Designing a minibinder against FliW

The site on flagellar assembly factor FliW, from Bacillaceae, mixes exposed hydrophobic side chains with polar, charged loops. A binder has to cover the former without stranding the latter's hydrogen-bonding groups. All structures and binding effects here are computed, and only experiments could confirm them.

Target sequence: MVIQTKYHGEMNLDEKEVLHFPSGIPGFLEEKKFVLVPLDHNSPFVILQSIRSADLGFVVVNPFDFTQEYEFKLSDGEKERLQIEDNFSISVYTILTLKEPFEESTVNLQGPIIINENKKLAKQIILSDSTYTTKHKLFIEKTAK

Starting binder, 68 residues: QSKEIGLLPGSDIIDSDDFVAEYNSLGYNIEFKEEYRFANWKIYVVYEKKSDEYLLYTRPLTEEELKQ

Computed backbone of the complex, before any changes:
């Protein structure tokens, strides 16, 4: 199938790569289909791109690549809704908000996106019982030129 | 989202003066602003004068940088 994307222009993708968000994403409840597209091979950034809306692409990262202390449990209800049978088929992403100045950029650790890779089912969950925030500063270090 | 920062395609160019020159040869008008380390990546913030926006350029850390 051919789609229009925010960062990669026109793309031809396999329909099997489409992720289904039955509940949409908070703020975008009618957006039910997305694809993950790495920005490029030299970037930690991945784009969660809407299938229908070219201008809608969330910048996401694997939170475990930059913090070892991030952890949470999925409830039995969430596992059931995502049809999760084992942990080996789960991917986790978190949405970045990129700001100027860059030190003000944040990651939403309270609202991770959980993906069942086998079923291509996904949901942004809310870790309401945790101390995580939606606007955690990125783990960055300013360096000298 | 309230603020959008653009993303440049990444490449293997290590030196910031060199990637700025490369993108400007392709029709951009960018200048270097800041640099950061994010996990195993170097992130450069540049300003694009034609569009009045900030952009990110990302590359993997070099082996020498990984030792730091």

Each candidate adds mutations to the parent sequence, the best binder so far, and is compared with it.

1. I5Q/D17N changes a loop residue resting on target L98, K99 and E100, and a helix residue salt-bridged to target K145. The candidate is predicted to bind more weakly. Q5 gains a backbone hydrogen bond to target L98, but this apparently cannot offset reduced packing and the bridge that uncharged N17 gives up.

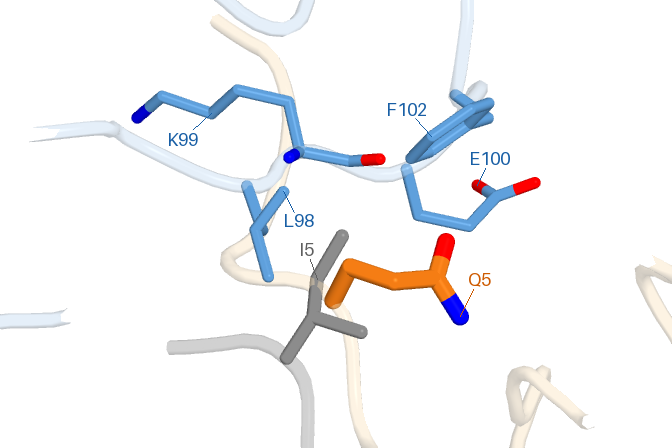
I5Q beside target L98, K99 and E100, with the old side chain gray, the new one orange and target residues blue. These views use one predicted model apiece and draw its polar contacts as dashes; only those that persist from model to model count as bonds in the text.

2. In L7K/R59N, the loop leucine packs against target Y7, L39 and F45, while the arginine only grazes target N42. The result is a predicted loss. N59 remains marginal, and K7 keeps only target L39, probably because a charge suits this hydrophobic patch poorly.

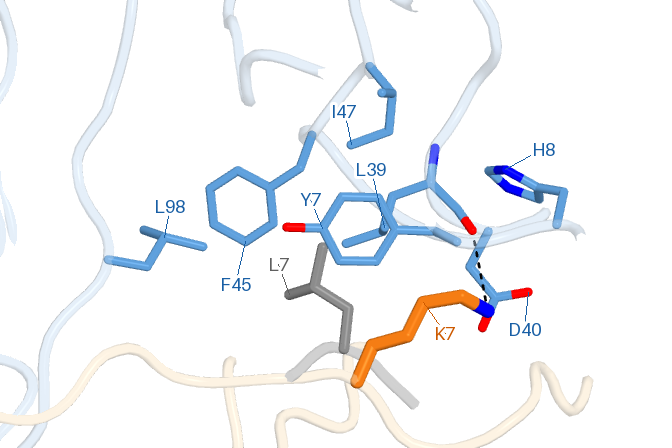
L7K with target Y7, L39 and F45.

3. R37F replaces a first-strand residue whose backbone pairs with target E141. It is computed to be unfavorable. F37 keeps the pairing and adds packing on target T143, but removing a positive charge near E141 may cost more.

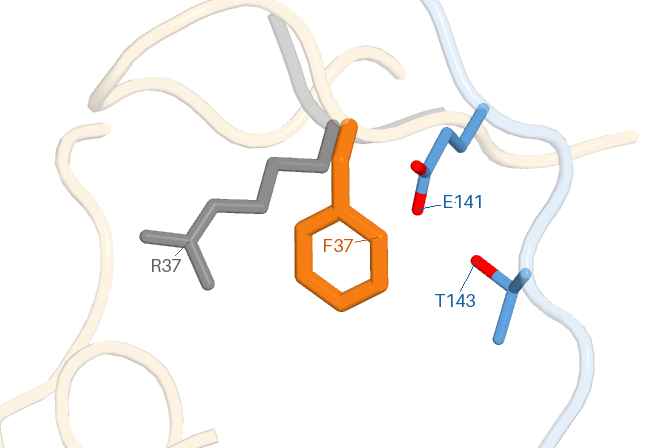
R37F with target E141 and T143.

4. T58S removes a methyl group from a third-strand residue lying against target S43 and P44. This candidate is predicted to bind more tightly and becomes the parent sequence. S58 hydrogen-bonds to the backbone of target N42, suggesting that the smaller side chain positions its hydroxyl better.

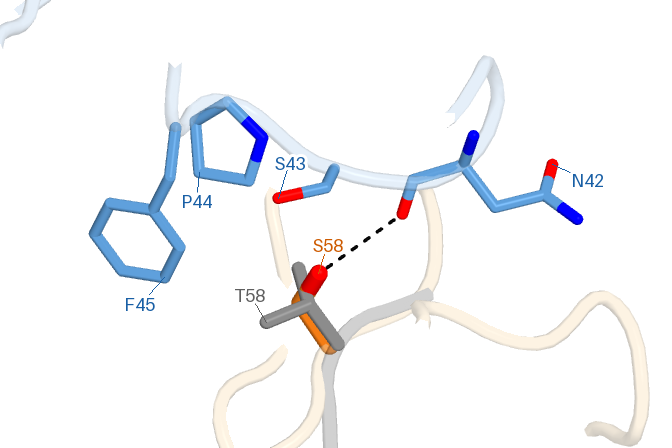
T58S with target N42, S43 and P44.

5. A39G/E48D alters a loop alanine touching target F66 and a second-strand glutamate with no stable contact. The pair is predicted to be beneficial, and both mutations are carried forward. G39 only brushes the target and D48 stays clear, while binder S11 gains hydrogen bonds to target D40 and N42. Glycine may let the binder settle differently, but neither mutation is tested alone.

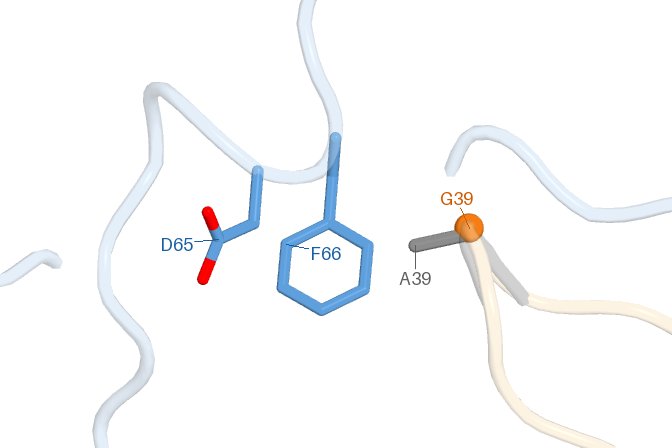
A39G with target D65 and F66.

6. D17E/F32D changes both residues' approach to target K145, which binder D17 meets with a salt bridge and F32 with its ring. Weaker binding is predicted. Neither replacement holds a contact, so acidic groups alone seem insufficient to engage this lysine.

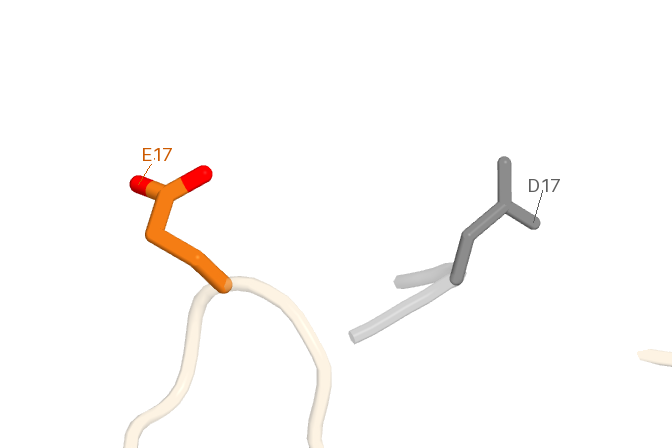
D17E, with the old binder laid onto the new pose and no target residue close enough to draw.

7. E34G/R37M replaces the glutamate salt-bridged to target K142 and the arginine backbone-paired with target E141. The predicted loss is large. M37 keeps the pairing and touches target T143, but G34 contacts nothing. Losing the bridge and loosening the strand with glycine may both contribute.

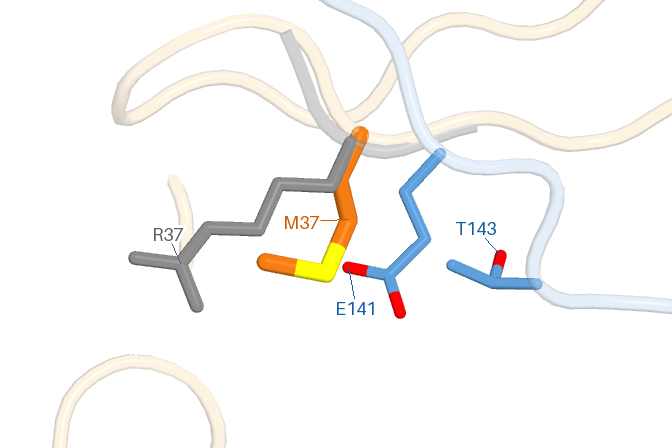
R37M with target E141 and T143.

8. E34D/I43V shortens the salt-bridge partner of target K142 and a second-strand residue covering target F45 and F102. This is computed to be unfavorable. D34 retains the bridge, whereas V43 reaches only F102 and binder V45 loses that ring, pointing to thinner hydrophobic packing as a likely cause.

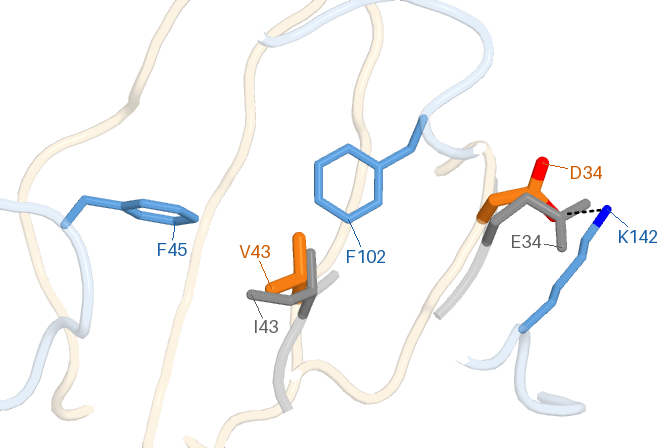
E34D/I43V with target F45, F102 and K142.

9. G10Q/V45L enlarges a loop glycine whose backbone hydrogen-bonds to target D40 and a second-strand valine resting on target F102. The candidate is predicted to bind much more weakly. Q10 packs on D40 without the hydrogen bond, and L45 leaves F102 and merely grazes target E100. Either position may lack room for the extra bulk.

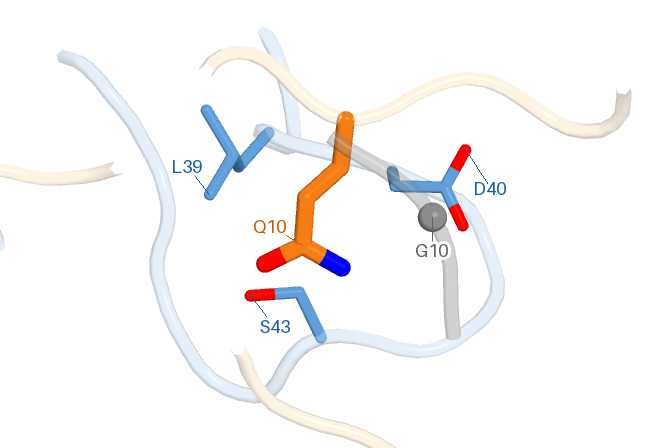
G10Q with target L39, D40 and S43.

10. E4M swaps a loop glutamate that only skims target L98. The mutation is predicted to be deleterious. M4 finds no lasting contact, and binder S11 loses hydrogen bonds to target D40 and N42, but the contacts offer no clear explanation.

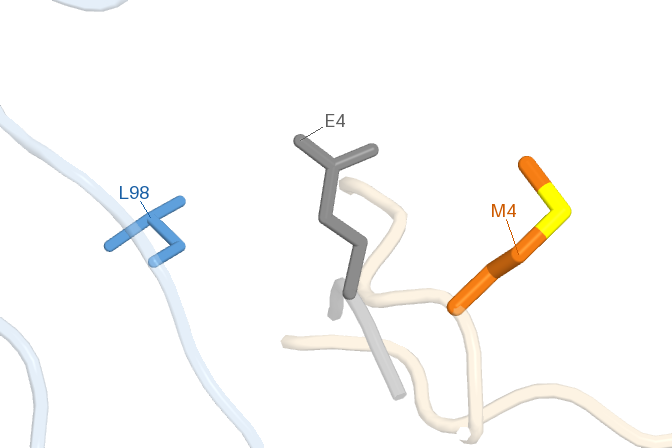
E4M with target L98.

11. S11A/L56Q removes the hydroxyl from a serine bonded to target D40 and N42, and makes polar a third-strand leucine covering target F45 and F102. A large loss is predicted. A11 only packs on D40, and Q56 keeps only F45. Polar and hydrophobic anchoring probably suffer together.

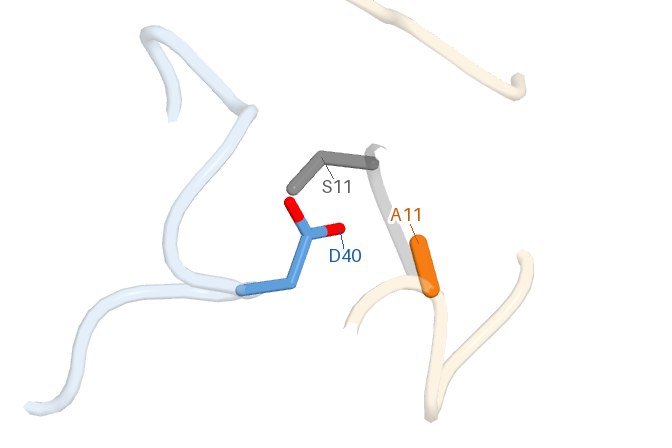
S11A with target D40, the old binder laid onto the new pose.

12. In W41L/Y54F, the second-strand tryptophan hydrogen-bonds to the target N42 backbone and covers target P44, D65 and F66, while the tyrosine lies on target E100. Binding is predicted to weaken. F54 still meets E100, but L41 touches only target P44 and F45, plausibly because leucine lacks the indole's breadth and NH donor.

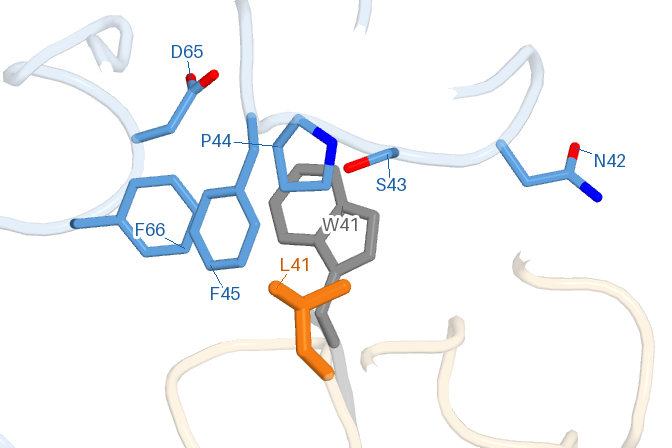
W41L with target N42, P44, F45, D65 and F66.

13. S11F/E34D revisits the serine bonded to target D40 and N42 and the glutamate paired with target K142. The combination is computed to be unfavorable. D34 again keeps its bridge, but F11 has no stable contact and binder G10 loses its bond to D40. A bulky ring seems ill suited to this polar loop.

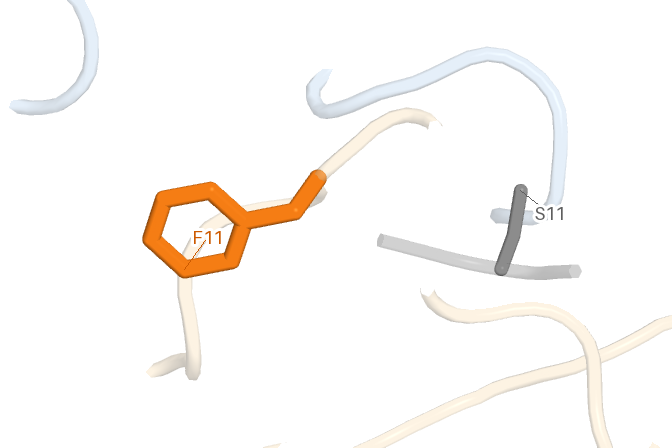
S11F, with the old binder laid onto the new pose and no target residue within drawing range.

14. E35Q removes the charge from a first-strand residue that hydrogen-bonds to target T143 and packs along T143, A144 and K145. It is predicted to be neutral, and the parent sequence stays. Q35 preserves these contacts and adds a bond to the A144 backbone, so the charge appears dispensable. Binder S11 loses bonds here too, a caution against blaming such shifts elsewhere.

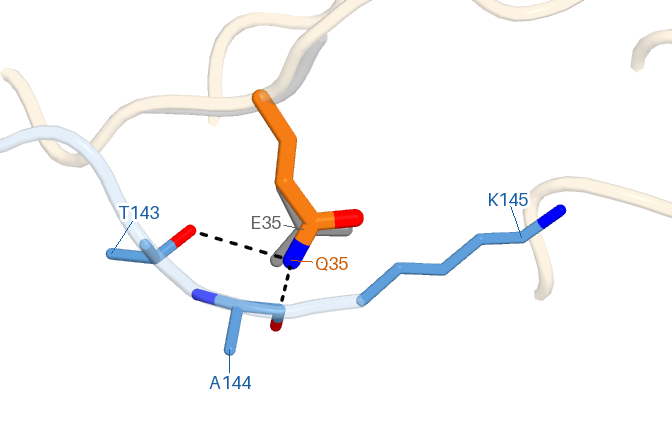
E35Q with target T143, A144 and K145.

15. F38N/G39A replaces a first-strand ring nestled among target F45, F66, L138 and I140, and restores alanine where glycine brushes target F66. This gives a predicted loss. A39 makes no steady contact, and N38 trades the packing for a hydrogen bond to the target D65 backbone, probably poor compensation for uncovering a hydrophobic pocket.

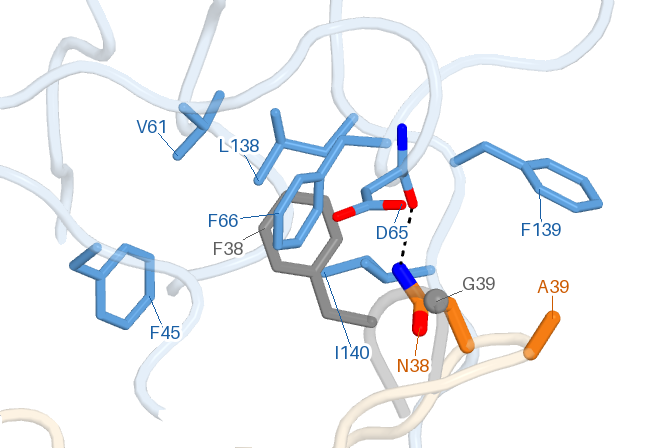
F38N/G39A with target F45, D65, F66, L138 and I140.

16. L8K/E35T changes a loop leucine at the fringe of target L39 and the glutamate lying along target T143 to K145. The candidate is predicted to bind more weakly. K8 remains peripheral, and T35 hydrogen-bonds to target T143 and A144 but loses the packing, perhaps because it is too short.

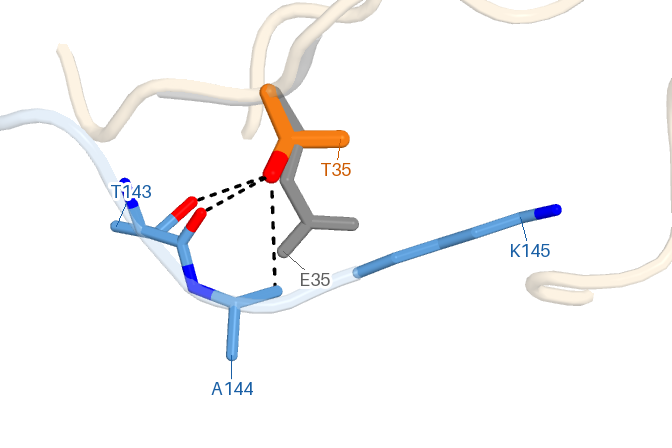
E35T with target T143, A144 and K145.

17. F32Q/E35L mutates two first-strand residues that pack on target K145, the glutamate also bonding to target T143. The pair is predicted to be deleterious. Q32 loses contact, while L35 keeps backbone pairing and K145 packing but has no polar group to offer T143. Either loss could be responsible.

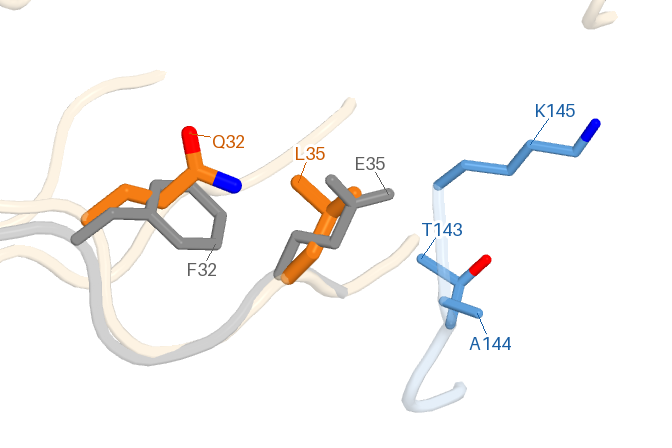
F32Q/E35L with target T143, A144 and K145.

18. K3Y/Y54W changes two neighbors of target E100: a loop lysine paired with its backbone and a third-strand tyrosine packed against it. The outcome is a predicted gain, and both mutations join the parent sequence. Y3 keeps the pairing and adds packing, W54 stays on E100, and binder L7 regains target F45. Broader aromatic coverage of the glutamate may help, though the two effects cannot be separated.

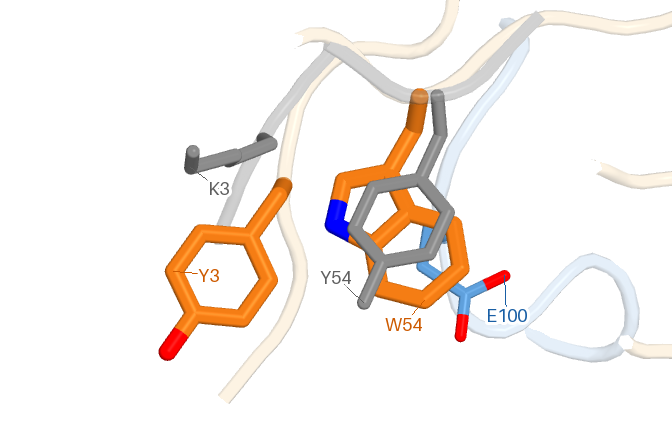
K3Y/Y54W with target E100.

19. K42E/L56F reverses the charge of a second-strand lysine hydrogen-bonded to target T143 and enlarges the leucine on target F45 and F102. Far weaker binding is predicted. The model cannot place this binder reliably, so crowding by F56 and repulsion of E42 by nearby target acids are only conjectures.

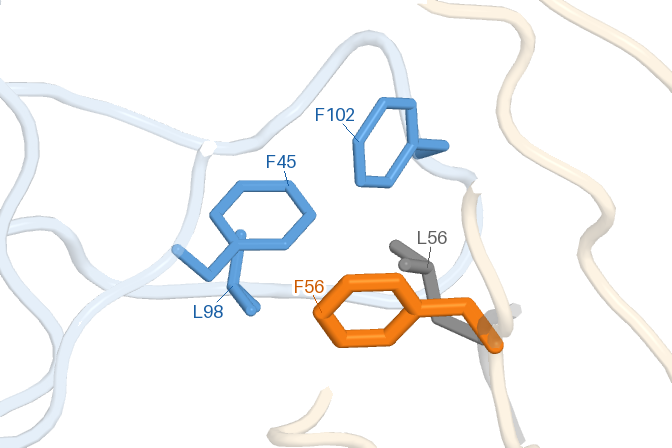
L56F with target F45, L98 and F102.

The best design is candidate 18, carrying K3Y/A39G/E48D/Y54W/T58S. It is predicted to bind much more tightly than the starting binder, with a confidently modelled interface.

Final sequence: QSYEIGLLPGSDIIDSDDFVAEYNSLGYNIEFKEEYRFGNWKIYVVYDKKSDEWLLYSRPLTEEELKQ

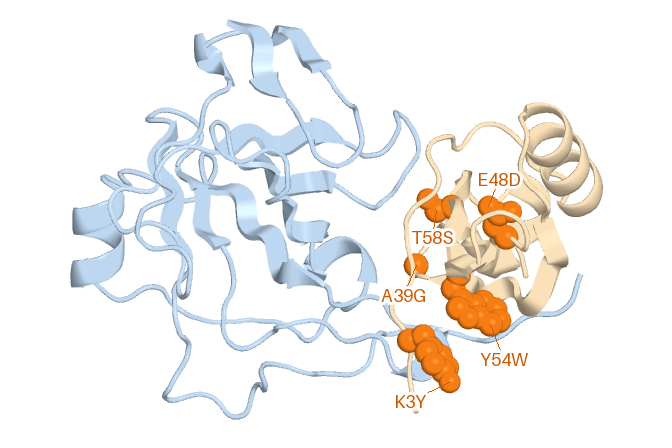
The final complex, with the target pale blue, the binder pale orange and side chains that differ from the start as orange spheres.

The predictions favor a well-fitted hydrophobic center: binder L7, I43, V45 and L56 over the surface around target F45 and F102, with aromatic Y36, F38 and W41 extending coverage to target I140, F66 and P44. Beside target D40 to S43, they favor small residues able to hydrogen-bond, namely binder G10, S11 and S58. Along target E141 to K145, they favor backbone pairing through binder positions 35 and 37, with an acid at 34, glutamate or glutamine at 35, and arginine at 37. Aromatics at binder 3 and 54 are favored as a pair around target E100, as is G39 together with D48.

The models argue against polar groups in the hydrophobic center, shrinking or enlarging its aliphatic residues, bulk at binder 10 and 11, and removing the partners of target K142 and K145. Most of these cautions come from paired mutations, so individual contributions remain inferences.